# Swapping residues in a minibinder for an Acinetobacter lipoprotein-sorting protein

The target was the outer membrane lipoprotein-sorting protein from Acinetobacter.

Target sequence: MRLVISSVLLCLGMTSLHAAPLLSASIMRETQTIGNDGVTRTSVFQERMYRNTQNIWIERVLPKHHQHGQEKGGHKHLDLAEAAQHYFIDHKKQPKLNLVLMEDKTVVHLQDADVDMLGLSNCWSCVYSLIDPKSLKAMTVKKKDANTTWYETQNKKNKMSIEWDNRNNIAKRVEVRSLDGLRYDILKANIQQVNIAEPWKTYSKFTTKDYSDFGD

Starting binder: MTIILDDDDPFLIKFLLLLFAELLKATPPTPPNEVLFIVETKKYRYEFYEDKKGNPMMRKIPLKEKKQ

Modelled complex:
Amino acid sequence: MRLVISSVLLCLGMTSLHAAPLLSASIMRETQTIGNDGVTRTSVFQERMYRNTQNIWIERVLPKHHQHGQEKGGHKHLDLAEAAQHYFIDHKKQPKLNLVLMEDKTVVHLQDADVDMLGLSNCWSCVYSLIDPKSLKAMTVKKKDANTTWYETQNKKNKMSIEWDNRNNIAKRVEVRSLDGLRYDILKANIQQVNIAEPWKTYSKFTTKDYSDFGD
Amino acid sequence: MTIILDDDDPFLIKFLLLLFAELLKATPPTPPNEVLFIVETKKYRYEFYEDKKGNPMMRKIPLKEKKQ
């Protein structure tokens, strides 16, 4: 009878693990410029980020028009605005980036040179935290509470303000304003913890391509 | 379509831009840079369109002052 009890305890011990929650960020980027013609132009751009310590998933919130169109003529081009970005830490502890084309069920592997050529970020911490955390060291702390630290800095051309989430190590707001008043860039992030399936696990069965396969 | 407003409430204009961004998510694509609707106030004309990457855009154009 005691051997049966020991077997039950072993089974219970094997069921104790659950996936850790992910951090979710709803990101809005707003850019405004005032041209020489006196016309003010404002653009908004929306993304969603999911991350844990080893994976960052970024997808753009786009109109659904690509789901309704026919194939464009001849040659299909990689469109960065439509690809999800999966930043991950590989088995050698090196940051890597895959582009995931969800509608095409295709994943594109990038080498470091490809990332540079495409103008994408090679900076893990810049993507993870929405600003390079090293930049905070050169900034003035204007205000601080348990949850948030407000940073500011100014050079000859621009003023930058950052609201930093102390708990999650991520910017909640990044604001850059030119001193001449002609341009601003604002990033806002709504941060929350979520319990969802890890989005980077959805493409394990996708067709794999190297970026060099598109080098015609 | 043109909407006329009596004054330039920047919070209302910002709300309209954000509403436009939400509507673009649910609608078929439009030709790039083609103005989709206009809001006019006494001082400004606000034109709403999408760029060639699908980003919602607004341009604020000063109106020439006219004698009353």

Every structure here, and every gain, loss or tie in binding, is a computational estimate, not a measurement.

## I61Y

The first mutant put tyrosine at the binder's Ile61, on strand 4. The starting design had no reliable placement on the target, so the isoleucine had no known partners. Predicted affinity decreased. The mutant could not be placed either, leaving the drop unexplained, and the start remained the running best.

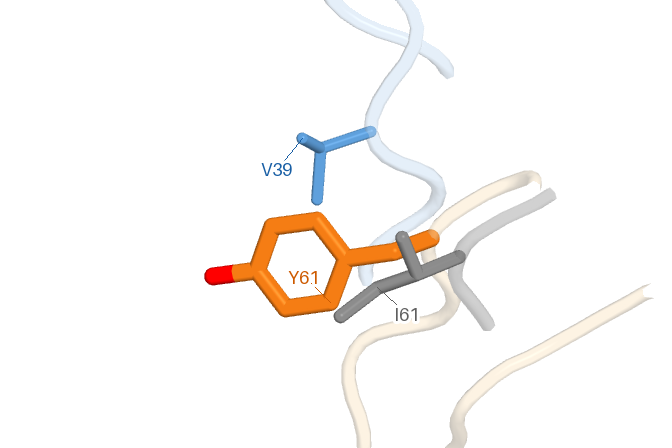
I61Y near the target's Val39, with the old side chain in gray, the new one in orange and target residues in blue. Here and below, any dashes link polar atoms that lie close in one sampled model; the text goes by what most predictions agree on, which may be fewer bonds.

## N55R

N55R added a positive charge to the binder's strand 4, where Asn55 had no established contacts. Modelled affinity fell. With the binding mode still uncertain, no contact could be blamed, and Asn55 stayed.

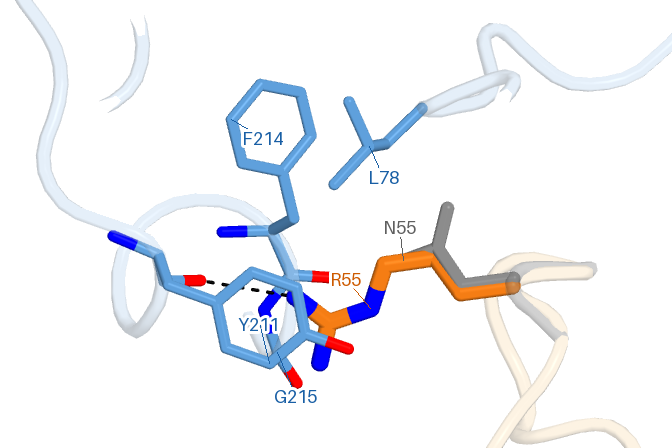
N55R with the target's Leu78, Tyr211, Phe214 and Gly215, the old binder laid onto the new pose.

## K14R + L24Y

Both swaps sat in the binder's helix 1, at positions with no assignable partners. Per the model, the pair probably impaired recognition of the target. No trustworthy complex emerged to say why, and neither was kept.

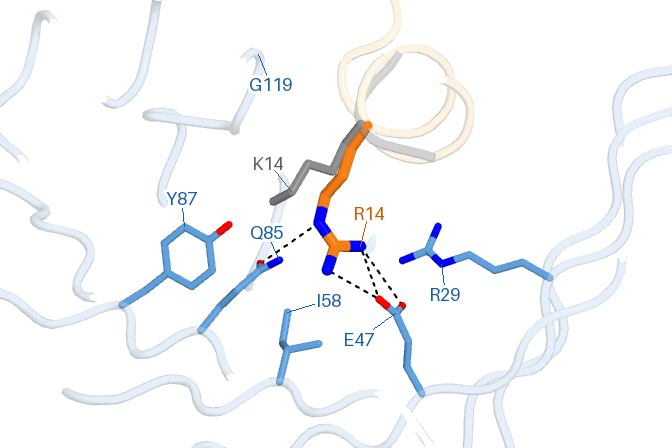
K14R with target residues including Arg29, Glu47 and Tyr87, the old binder laid onto the new pose.

## E22D + K53W

This mutant shortened the binder's Glu22 in helix 1 and made its loop residue Lys53 aromatic. Neither had known contacts. Predicted binding was about the same. Asp22 grazed the target's Gln46, and Trp53 made a backbone hydrogen bond to the target's His66, but the running best stood.

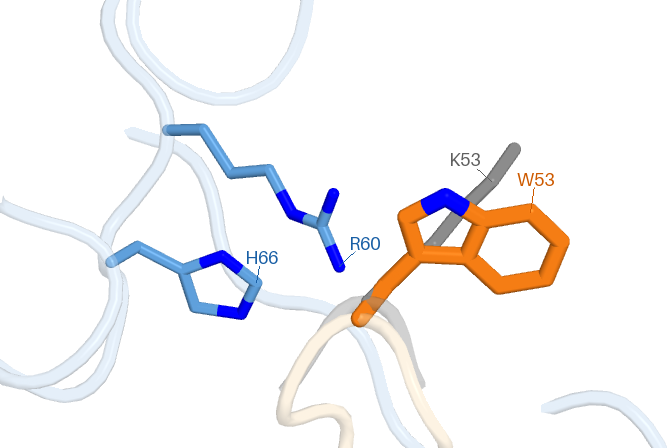
K53W beside the target's Arg60 and His66.

## K52E

K52E reversed the charge of a binder loop residue, again without known partners. It was expected to raise affinity, and the mutant became the running best.

Glu52 made no lasting contact with the target, so any benefit was presumably indirect. The binder now had a credible position, however, with strand 4 paired along a target strand and helix 1 lying nearby.

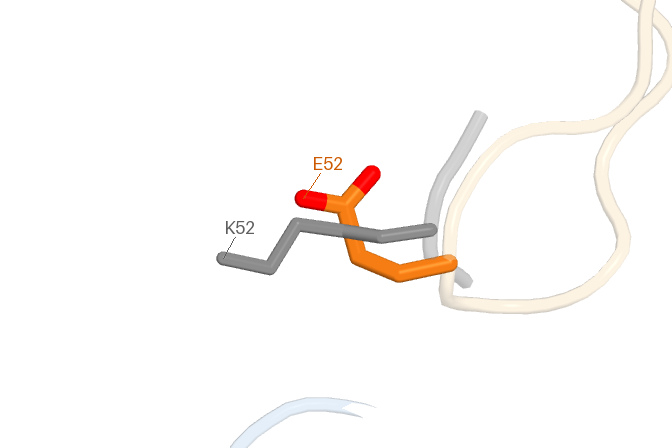
K52E, with no target residue close enough to draw.

## K25S + P62S

The binder's Lys25, in helix 1, hydrogen-bonded to the target's Gln46 and leaned on its Val61. The binder's Pro62, on strand 4, rested against the target's Gly38. With serine at both, the computed outcome was a decline. The placement became unreliable, perhaps because small polar side chains offered too little surface, and the pair was dropped.

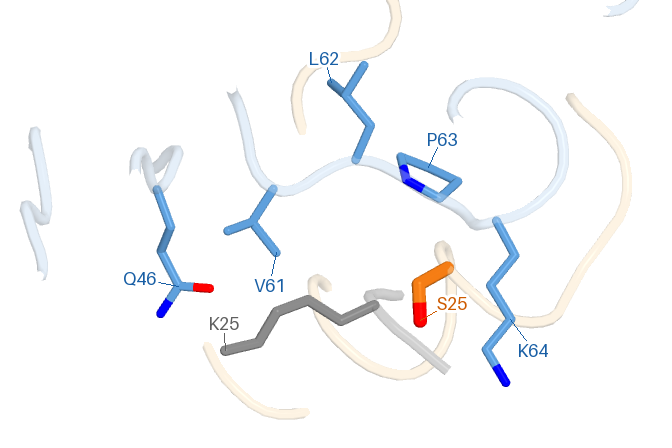
K25S with the target's Gln46, Val61, Leu62, Pro63 and Lys64.

## K53E + P62E

Two glutamates replaced the binder's Lys53, which made a backbone hydrogen bond to the target's Arg60, and Pro62, which lay against the target's Gly38. Predicted affinity decreased sharply, and the docking became uncertain. A charge may have suited the snug proline site poorly, though either swap could have been responsible. Both were discarded.

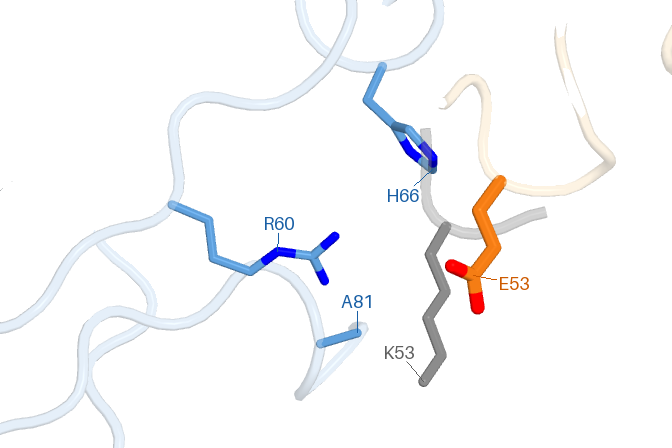
K53E with the target's Arg60, His66 and Ala81.

## K14E + E22N

In helix 1, the binder's Lys14 lay against the target's Glu30 and formed a salt bridge with it, while the binder's Glu22 only brushed the target's Gln46. With these swaps, modelled affinity fell and no dependable complex remained. Two facing glutamates could plausibly repel, but K14E was not tested alone. The running best held.

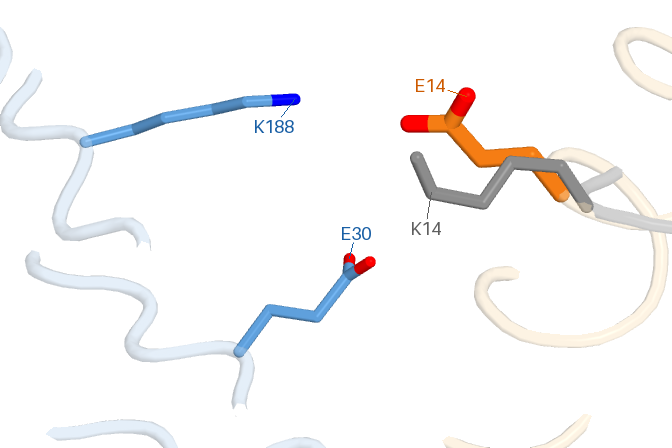
K14E with the target's Glu30 and Lys188.

## M58F + K60R

The binder's Met58 and Lys60 paired backbone to backbone with the target's Thr42 and Thr40, respectively, and Lys60 also nestled against Thr40. Per the model, these swaps probably impaired recognition severely. The binder lost its defined position, perhaps because bulkier side chains disturbed the strand pairing. Neither went forward.

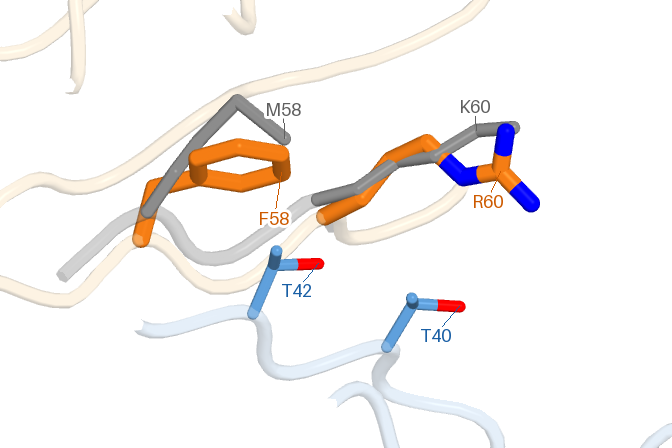
M58F + K60R with the target's Thr40 and Thr42.

## L17M

From helix 1, the binder's Leu17 pressed against the target's Thr42 and Val44. Methionine here hurt predicted binding badly and left the placement in doubt. It is hydrophobic too, so its flexible, unbranched shape may have been the problem. The swap was rejected.

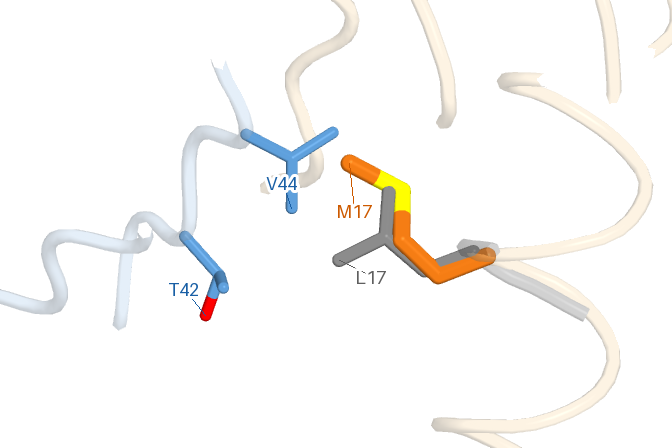
L17M with the target's Thr42 and Val44, the mutant laid onto the earlier design's pose.

## P56A

The binder's Pro56, on strand 4, touched the target's Val44 and shared a backbone hydrogen bond with it. Alanine was expected to lower affinity. The complex was no longer well defined, possibly because this design relied on the ring's contact or stiffness, and the running best was unchanged.

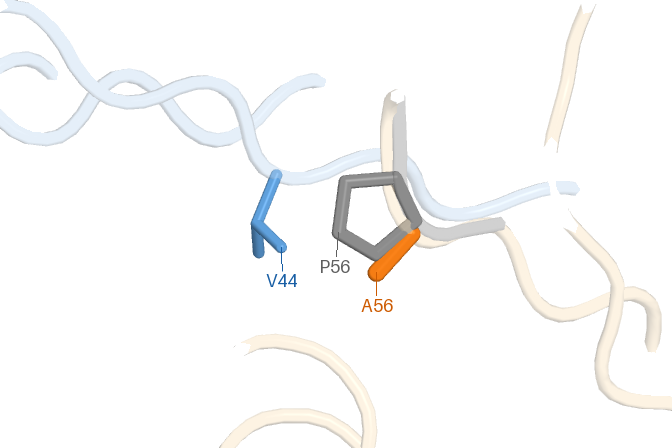
P56A with the target's Val44, the mutant laid onto the earlier design's pose.

## K25V

Valine replaced the binder's Lys25, which engaged the target's Gln46 and Val61. The computed outcome was essentially no change. Val25 kept the Val61 contact without the hydrogen bond to Gln46, suggesting that nonpolar contact mattered more here. The running best stayed.

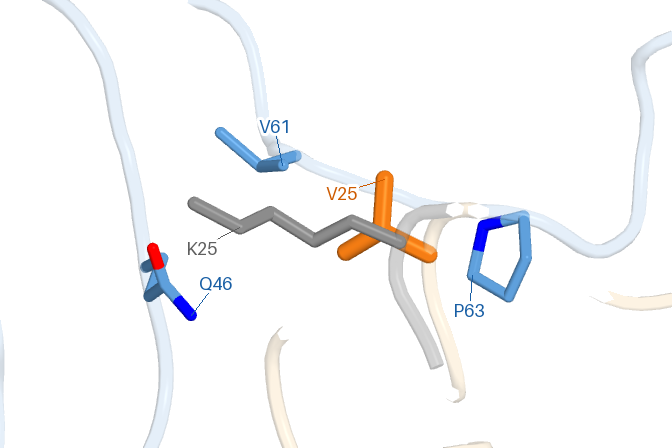
K25V with the target's Gln46, Val61 and Pro63.

## K25W + P56A

This mutant combined tryptophan at the binder's Lys25, neighbor to the target's Gln46 and Val61, with alanine at Pro56, partner of the target's Val44. Predicted affinity increased greatly, making this the running best.

Trp25 spread across the target's Phe45, Gln46 and Val61. Ala56 retained the backbone bond to Val44 without the side-chain contact, and the binder's Leu18 lost touch with the target's Met28. Since P56A alone had fared worse, the tryptophan likely drove the gain, its broad ring covering a partly hydrophobic patch better than lysine or valine could.

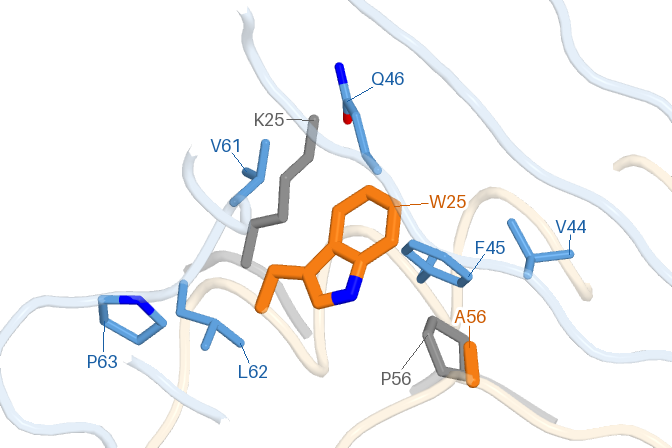
K25W + P56A with target residues including Val44, Phe45, Gln46 and Val61.

## L17N + M57I

The binder's Leu17 sat against the target's Thr42 and Val44, and its Met57, on strand 4, against the target's Ser43. With both swapped, modelled affinity fell steeply and the binder could not be placed reliably. Polar asparagine may have been a poor match for Val44, though the isoleucine's share was unknown. Both were dropped.

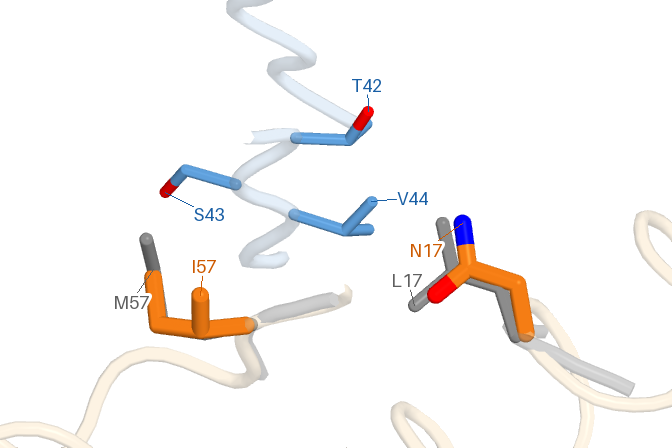
L17N + M57I with the target's Thr42, Ser43 and Val44, the mutant laid onto the earlier design's pose.

## L17F

Next, phenylalanine took the place of the binder's Leu17, over the target's Thr42 and Val44. Per the model, it probably enhanced recognition, and it joined the running best.

Phe17 kept both contacts, and the binder's Met58 now also leaned on Thr42. Given methionine's result, the site seemed to reward firm hydrophobic bulk, with hydrophobicity alone not enough.

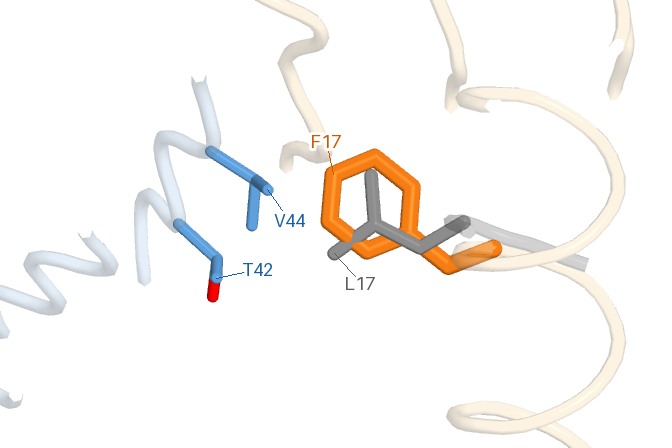
L17F with the target's Thr42 and Val44.

## F11P + T27G

The binder's Phe11, in helix 1, had no consistent target contact, and its loop residue Thr27 skimmed the target's Pro63 and Lys64. These swaps helped predicted binding and were carried forward together.

Pro11 still made no regular contact, Gly27 skimmed the same pair, and the binder's Pro29 lost its contact with the target's Pro63. The contacts did not explain the gain, and neither swap could claim it alone.

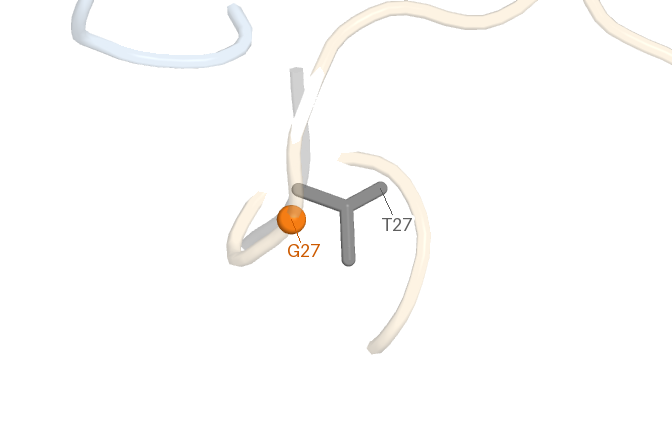
T27G, with no target residue close enough to draw.

## G54Y

The binder's Gly54, on strand 4, made only glancing contact with the target's Arg60 and Leu62. Tyrosine there was expected to raise affinity, and the swap was kept.

Tyr54 lay against the target's Leu62, Pro63 and Ala81 and hydrogen-bonded to its Glu82. The ring likely filled a nonpolar space that glycine had left empty, with a polar partner within reach of the hydroxyl.

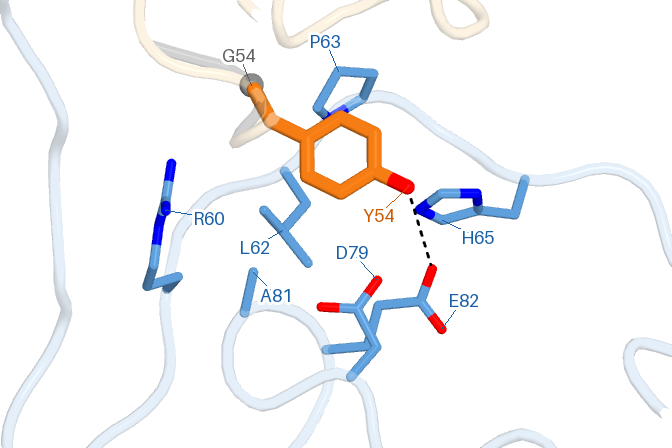
G54Y with target residues including Leu62, Pro63, Ala81 and Glu82.

## The final design

That mutant was the overall best, carrying F11P + L17F + K25W + T27G + K52E + G54Y + P56A. It was predicted to bind far better than the start, with a confidently modelled interface.

Final binder: MTIILDDDDPPLIKFLFLLFAELLWAGPPTPPNEVLFIVETKKYRYEFYEDEKYNAMMRKIPLKEKKQ

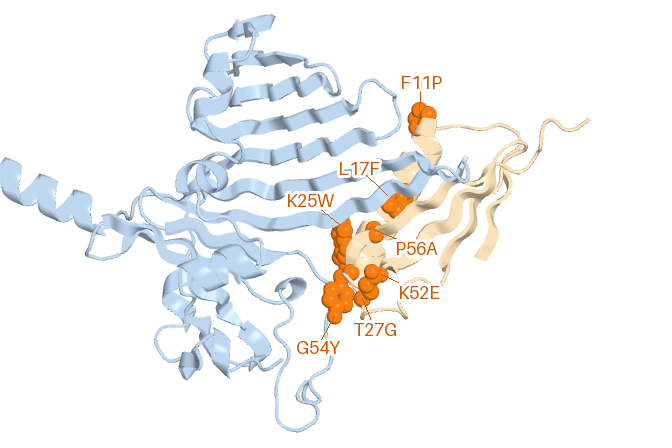
The final complex, with the target in pale blue, the binder in pale orange and side chains that differ from the start as orange spheres.

## What this target wants

The predictions favored a binder strand paired with the target's strand, through backbone bonds from binder positions 56, 58 and 60 to the target's Val44, Thr42 and Thr40. Around it, they favored aromatic side chains: the binder's Phe17 over the target's Thr42 and Val44, Trp25 across its Val44, Phe45, Gln46 and Val61, and Tyr54 reaching its Leu62, Pro63, Ala81 and Glu82.

In the final model, the binder's Lys14 supplied a positive charge for the target's Glu30, its Lys53 and Asn55 hydrogen-bonded to the target's Arg60, and its Pro62 rested on the target's Gly38. The binder's Gly27 shared a backbone bond with the target's Lys64, and its Pro29 again touched the target's Pro63.

The predictions disfavored methionine at binder position 17, and alanine at 56 without Trp25. On the weaker evidence of paired swaps, they also argued against an acid at 14, a small polar residue at 17 or 25, extra bulk at 58 and 60, and replacing Pro62 with a polar or charged residue.